# Recognition of holo-[acyl-carrier-protein] synthase by a helical minibinder

An aspartate on a β-strand marks this site on holo-[acyl-carrier-protein] synthase. Nearby lie a phenylalanine-rich helical surface edged with arginines and a glycine-rich loop.

Target sequence: MSPILGLGIDIVEIDRIRKGIEEHGFRFTERLFTEEERAYCDAHVDPSPHYAGRFAAKEAIVKALGVGFGKEVSWQDIKILNDEKGKPHVYFSPAFLARLAAPSFLISISHEKNYVVATALWIDQEK

Starting binder, 68 residues: MTVEEFLQRFKDGEDDAETVVKSIIESLGGDLSEDQIAEVQEAINEAIEEAEDRNPARDLQFYFVALI

Predicted starting complex, target first:
Amino acid sequence: MSPILGLGIDIVEIDRIRKGIEEHGFRFTERLFTEEERAYCDAHVDPSPHYAGRFAAKEAIVKALGVGFGKEVSWQDIKILNDEKGKPHVYFSPAFLARLAAPSFLISISHEKNYVVATALWIDQEK
Amino acid sequence: MTVEEFLQRFKDGEDDAETVVKSIIESLGGDLSEDQIAEVQEAINEAIEEAEDRNPARDLQFYFVALI
């Protein structure tokens, strides 16, 4: 039995996220990110790469699940927070968990000057 | 014109993302219900996935979240 149930990857141009923040402000970030995520990103001198990383990670996660954002999954259902070592972790809303029993994910986020890439592995930790 | 027809104009290069999203919102009466928001979001997801260049296609998503 394979421990991997799904795989997703996404790549995002940081300047597209920066433009969205500059043009639309809180309306843009509020729709796409939870309050805790916004607090984390906004604590940085340049928040845009961090917002881009979370955007890419959420896209990768829904691709791994085989769904898209919409009726079943909202942007607010997925929260990406870093631990004390800077490693990102995935948290799901109670409403989402009620629909899909406790999914376990490994994610990785990498960036360079212009782009962020995120990968997501949906894993079976039961067994 | 339907949501899919507006998005096809974007795919065909006839209208940019901002114009397409504004047209979609206006065609649905401007003040979208939660069901309408979810439905348009799903159509935008598909348009982005099918796009030859995801970079400008992501502007569909960004304008949508900013304008609703």
């Amino acid at each position: 039995m394979s421990p991997i149930l799904g795989l997703g990857i996404d790549i995002v141009e940081i300047d597209r996220i920066r433009k969205g923040i500059e043009e639309h402000g809180f309306r843009f970030t509020e729709r796409l990110f939870t309050e805790e995520e916004r607090a984390y990103c906004d604590a940085h001198v340049d928040p845009s790469p961090h917002y881009a990383g979370r955007f890419a990670a959420k896209e990768a996660i829904v691709k791994a699940l085989g769904v898209g954002f919409g009726k079943e999954v909202s942007w607010q259902d997925i929260k990406i927070l870093n631990d004390e070592k800077g490693k990102p972790h995935v948290y799901f809303s109670p409403a989402f968990l009620a629909r899909l029993a406790a999914p376990s994910f490994l994610i990785s986020i990498s960036h360079e000057k212009n782009y962020v890439v995120a990968t997501a592995l949906w894993i079976d930790q039961e067994k | 014109m339907t949501v899919e027809e507006f998005l096809q104009r974007f795919k065909d290069g006839e209208d940019d993302a901002e114009t397409v999203v504004k047209s979609i919102i206006e065609s649905l009466g401007g003040d979208l219900s939660e069901d309408q928001i979810a439905e348009v979001q799903e159509a935008i997801n598909e348009a982005i996935e099918e796009a030859e260049d995801r970079n400008p296609a992501r502007d569909l998503q960004f304008y949508f979240v900013a304008l609703i």

Binder helix 4 faces the target's strand and helices, while helix 3 meets the loop. All structures here, and every judgment that a mutation strengthens, weakens or maintains binding, are computed rather than measured. Each candidate is made from the running best, initially the starting binder, and compared with it.

## Helix 4 and the tail

The first candidate combines R58E and V65Y in helix 4. R58 forms a salt bridge with target D10, close to the like charge of K63, and V65 rests against target F28, R31 and L32. The pair comes out behind in the prediction. The binder cannot be placed reliably, leaving its new contacts unknown.

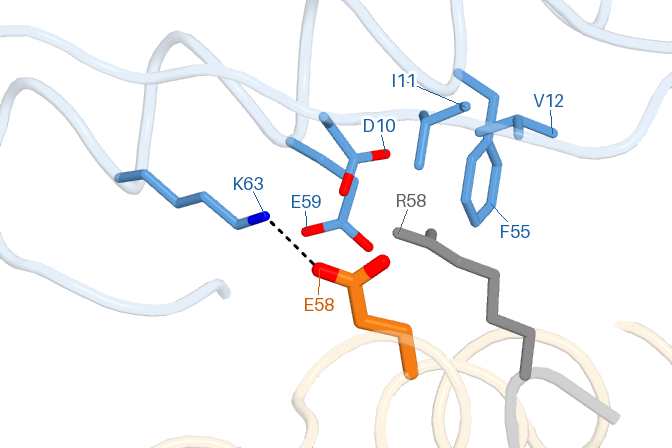
R58E near target D10, E59 and K63, with the old side chain gray, the new one orange and target residues blue. These views use one predicted model apiece and draw its polar contacts as dashes; the text goes by what most predictions agree on, which may be fewer bonds.

V65Y next appears with I68D, which replaces the tail residue lying against target R31. The predicted effect is negative, and the pose is uncertain. Tyrosine may be too bulky for the valine's place, but neither candidate tests it alone.

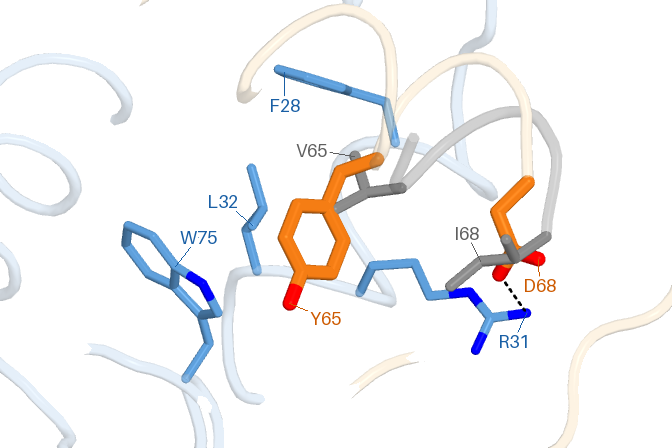
V65Y and I68D beside target F28, R31, L32 and W75.

R58E alone reverses the charge facing target D10. It is predicted to be deleterious. No dependable pose emerges, but exchanging a salt bridge for repulsion between carboxylates is a likely cause.

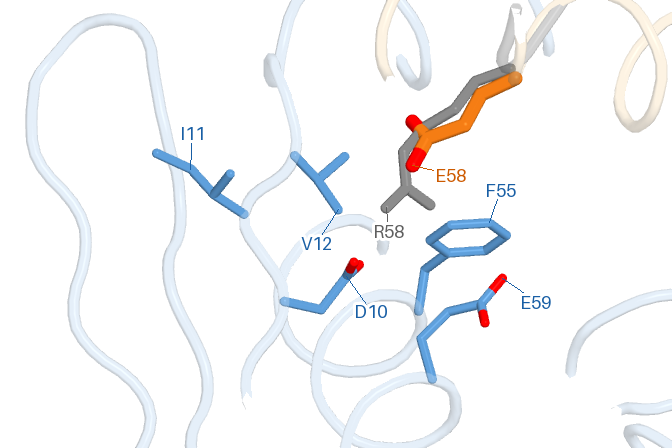
R58E laid onto the earlier pose, near target D10, F55 and E59.

## Around the target's loop and tryptophan

In helix 3, N45E replaces an amide that hydrogen-bonds to the backbone of target F69. The mutation is predicted to be neutral and is not kept. The bond disappears and the glutamate sits near target E59, another acid. These contacts do not explain why it is tolerated.

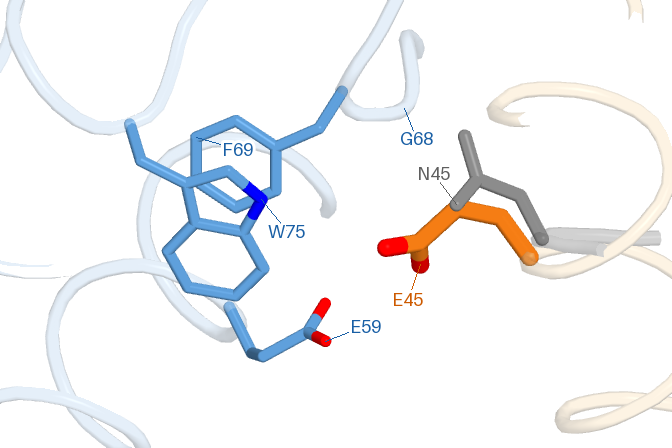
N45E among target E59, G68, F69 and W75.

Q61T shortens a helix 4 residue that leans on target W75. The candidate is predicted to bind more tightly and becomes the running best. Threonine only grazes W75, and binder Q41 loses contact with target G70. However, binder E39 gains a salt bridge to target K71, binder E42 meets G70, and binder N55 bonds to the backbone of target E13. The smaller residue may let the surrounding interface settle.

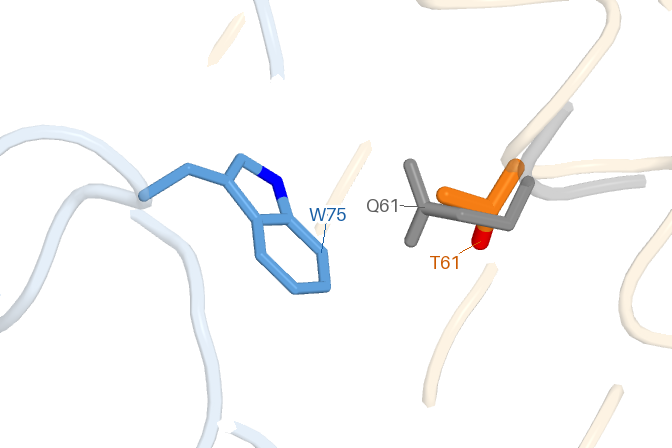
Q61T beside target W75.

Q41L and Y63N alter both contacting helices: Q41 touches target F69, while Y63 lies against target H24 and hydrogen-bonds to E23. This candidate comes out far behind in the prediction, with no trustworthy placement. Losing the tyrosine's ring and reach could matter, though Q41L may contribute too.

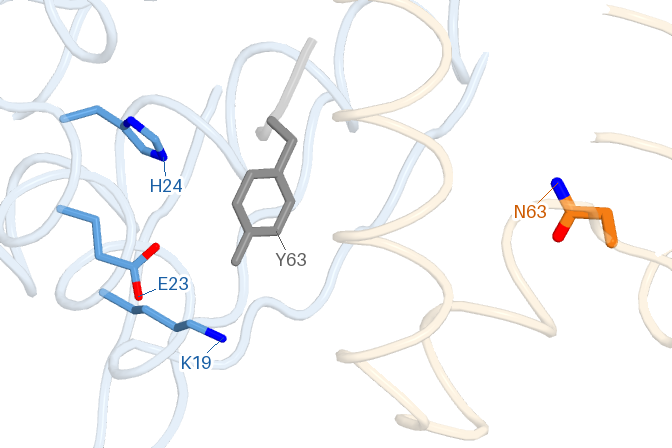
Y63N laid onto the earlier pose, near target K19, E23 and H24.

## The strand and the charged rim

E39A removes the salt bridge to target K71, and P56Y replaces a helix 4 proline touching target R16. Together they leave predicted binding about the same, and neither is retained. A39 makes no lasting contact, Y56 still meets R16, and the backbone of binder V65 gains a hydrogen bond to target R31. Losses and gains may cancel.

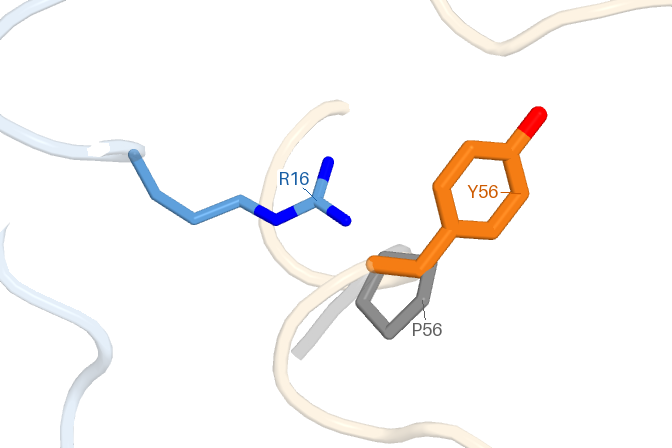
P56Y beside target R16.

N55Q lengthens a helix 4 amide bonded to the backbone of target E13, while I68T puts a hydroxyl where the tail touches target R31. The predicted effect is strongly positive, and both join T61 in the running best. Q55 bonds to the backbones of target I11 and E13, lies against V12 and E13, and keeps its own backbone bond to R16. Binder T68 and the V65 backbone both bond to R31. An extra methylene plausibly brings the amide within reach of more of the strand, but the credit cannot be divided between the mutations.

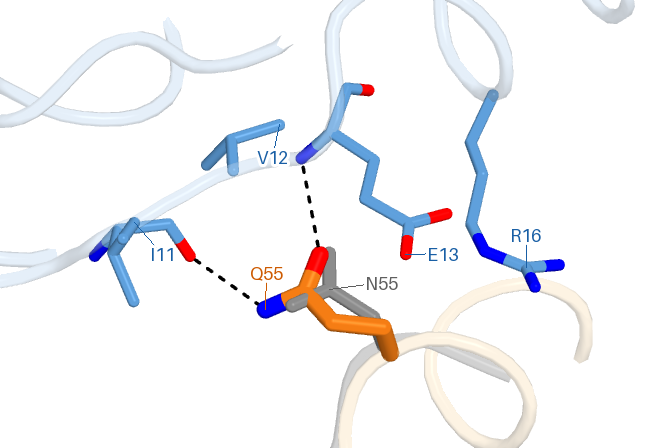
N55Q along target I11, V12, E13 and R16.

D35A and R58A trim two charged residues. D35, in helix 3, only brushes target K71, whereas R58 pairs with target D10 and now also rests on F55. The candidate is predicted to bind much more weakly, and its pose is unresolved. The lost salt bridge is the likelier cause, although the mutations are not separated.

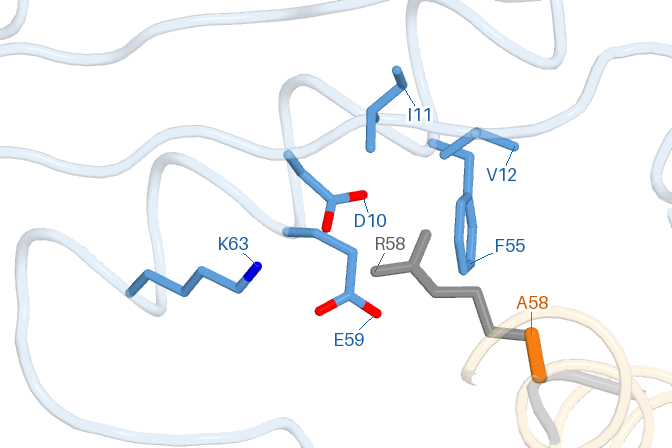
R58A laid onto the earlier pose, near target D10, F55 and K63.

R58L puts a hydrocarbon side chain in place of that same partner of target D10. It is predicted to be strongly deleterious. Leucine makes only glancing contact with target R16 and F55, the binder shifts, and its R54 pairs with D10 instead. Apparently neither hydrophobic bulk nor a neighboring cation can stand in for the charge at position 58.

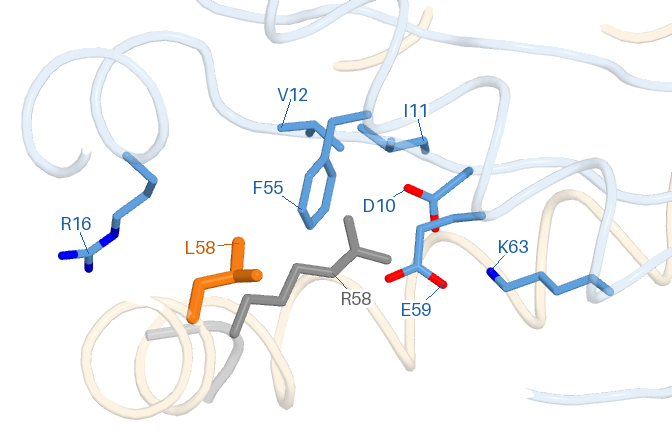
R58L among target D10, R16, F55 and K63.

P56E places an acid where proline rests against target R16. The candidate comes out behind in the prediction. Despite their opposite charges, glutamate scarcely meets the arginine, so it seems to give up a contact without earning a salt bridge.

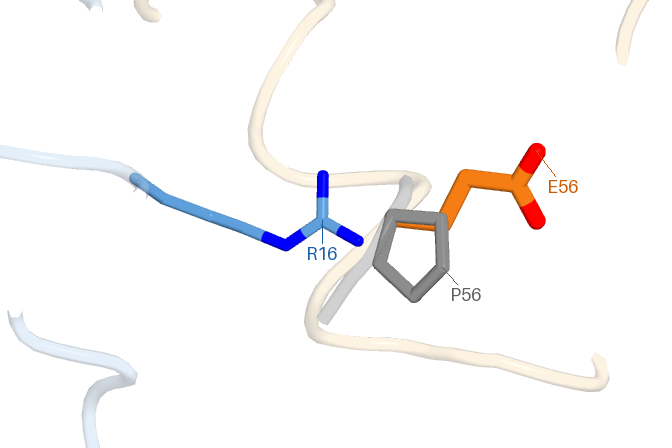
P56E next to target R16.

## Helix 3 and the loop lysine

E42D shortens a helix 3 residue that touches target G70 and bonds to the K71 backbone. With it, T68I removes the hydroxyl bonded to target R31. The predicted effect is strongly negative. D42 keeps the backbone bond but lies against K71 instead of G70, while I68 leans on R31 and bonds through its backbone to target R27. Either the shorter reach at the loop or the lost hydroxyl could be responsible.

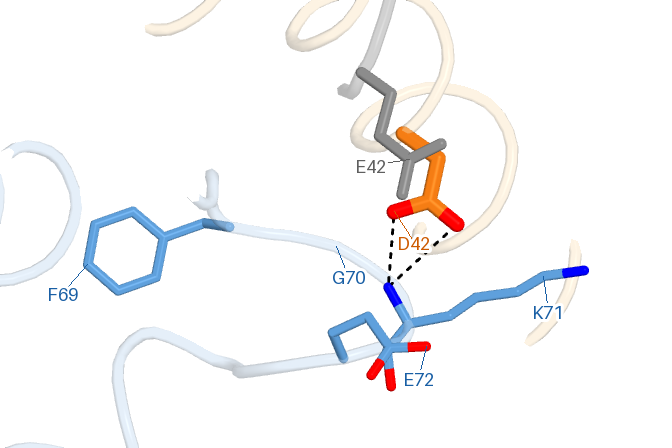
E42D beside target F69, G70, K71 and E72.

E39V replaces the glutamate that lies along target K71 and pairs with its charge. The result is weaker predicted binding. Valine hardly reaches the lysine. Alanine also gives up this salt bridge, yet is tolerated alongside P56Y, so either that partner compensates or valine's poorer fit to a helix adds a cost.

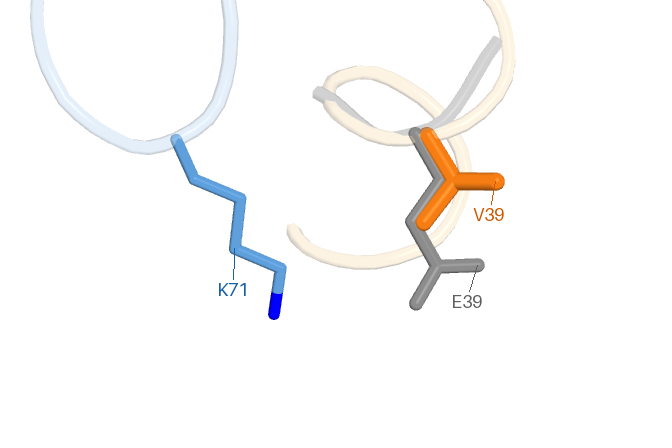
E39V beside target K71.

## The aromatic patch and the strand aspartate

R58E is now combined with F62Y. R58 pairs with target D10, and F62, one turn along helix 4, nestles among target R16, I17, F28, L32 and F55. The combination comes out far behind in the prediction and cannot be positioned reliably. Charge reversal is already unfavorable alone, so this says little about the tyrosine.

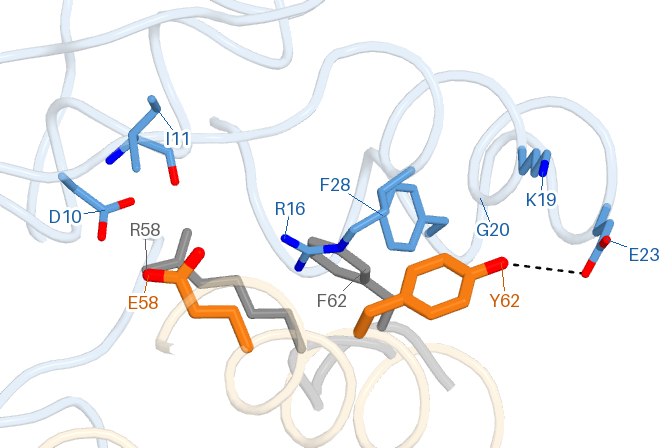
F62Y and R58E with target D10, I11, R16 and F28.

F62R and A66R introduce two arginines, one for that phenylalanine and one for an alanine that touches target H24 and bonds through its backbone to R27. They are predicted to be strongly deleterious. The pose is unclear, but positive charges probably suit neither the hydrophobic patch nor its arginine-lined edge.

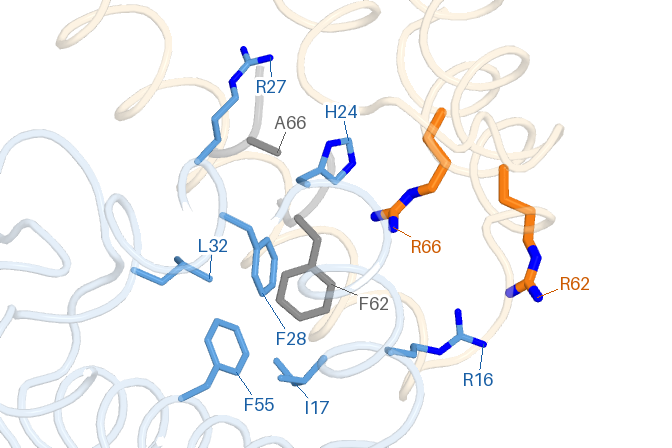
F62R and A66R laid onto the earlier pose, near target R16, H24, R27 and F28.

R58K and F62Y change the cation facing target D10 and add a hydroxyl to the ring in the patch. The pair is predicted to be beneficial and is carried forward. K58 keeps the salt bridge, no longer touches target F55, and avoids the like charge of target K63. Y62 retains the ring's contacts except with target L32. Binder D59, T61 and A66 gain contacts with target R16, F55 and F28, respectively. Reduced repulsion and a closer fit may both help, but neither mutation is tested alone.

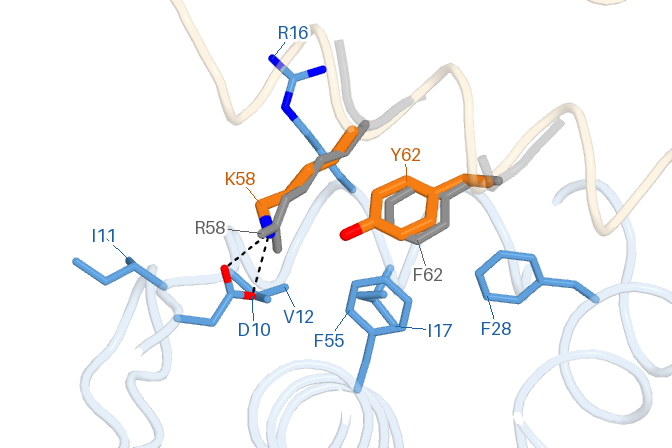
F62Y and R58K with target D10, R16, I17, F28 and F55.

## The interface as a whole

The overall best design carries N55Q, R58K, Q61T, F62Y and I68T. It comes out far ahead of the starting binder in the prediction, with a confidently modelled interface.

Final sequence: MTVEEFLQRFKDGEDDAETVVKSIIESLGGDLSEDQIAEVQEAINEAIEEAEDRQPAKDLTYYFVALT

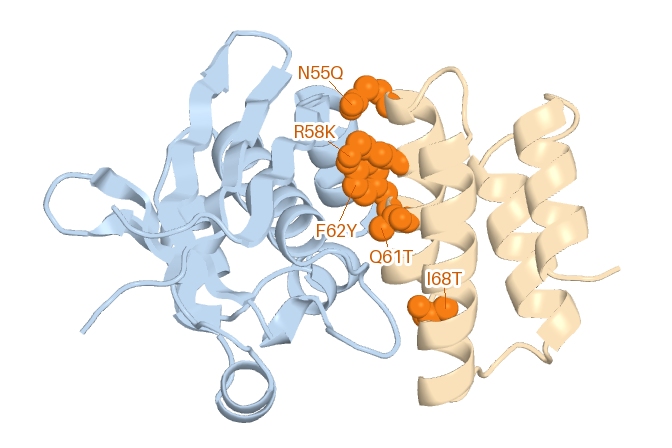
The final complex, with the target pale blue, the binder pale orange and side chains that differ from the start as orange spheres.

The predictions favor a binder anchored through helix 4. The clearest preference is for a cation at position 58, facing target D10: every candidate with glutamate, alanine or leucine there falls behind. Around it, they favor a compact threonine at 61 near target W75, an aromatic ring at 62 in the hydrophobic patch, and small nonpolar residues at 65 and 66. Glutamine at 55 supplies hydrogen bonds to the target's strand, and threonine at 68 supplies one to target R31. Apart from threonine 61, these surrounding preferences rest on paired mutations and are less certain.

At the rim, the predictions favor keeping binder P56 against target R16, and binder E39 and E42 along the loop at target K71, though E42 is changed only in a pair. They argue against acids at 56 or 58 and, more tentatively, against a bulky ring at 65 or arginines aimed at the hydrophobic patch.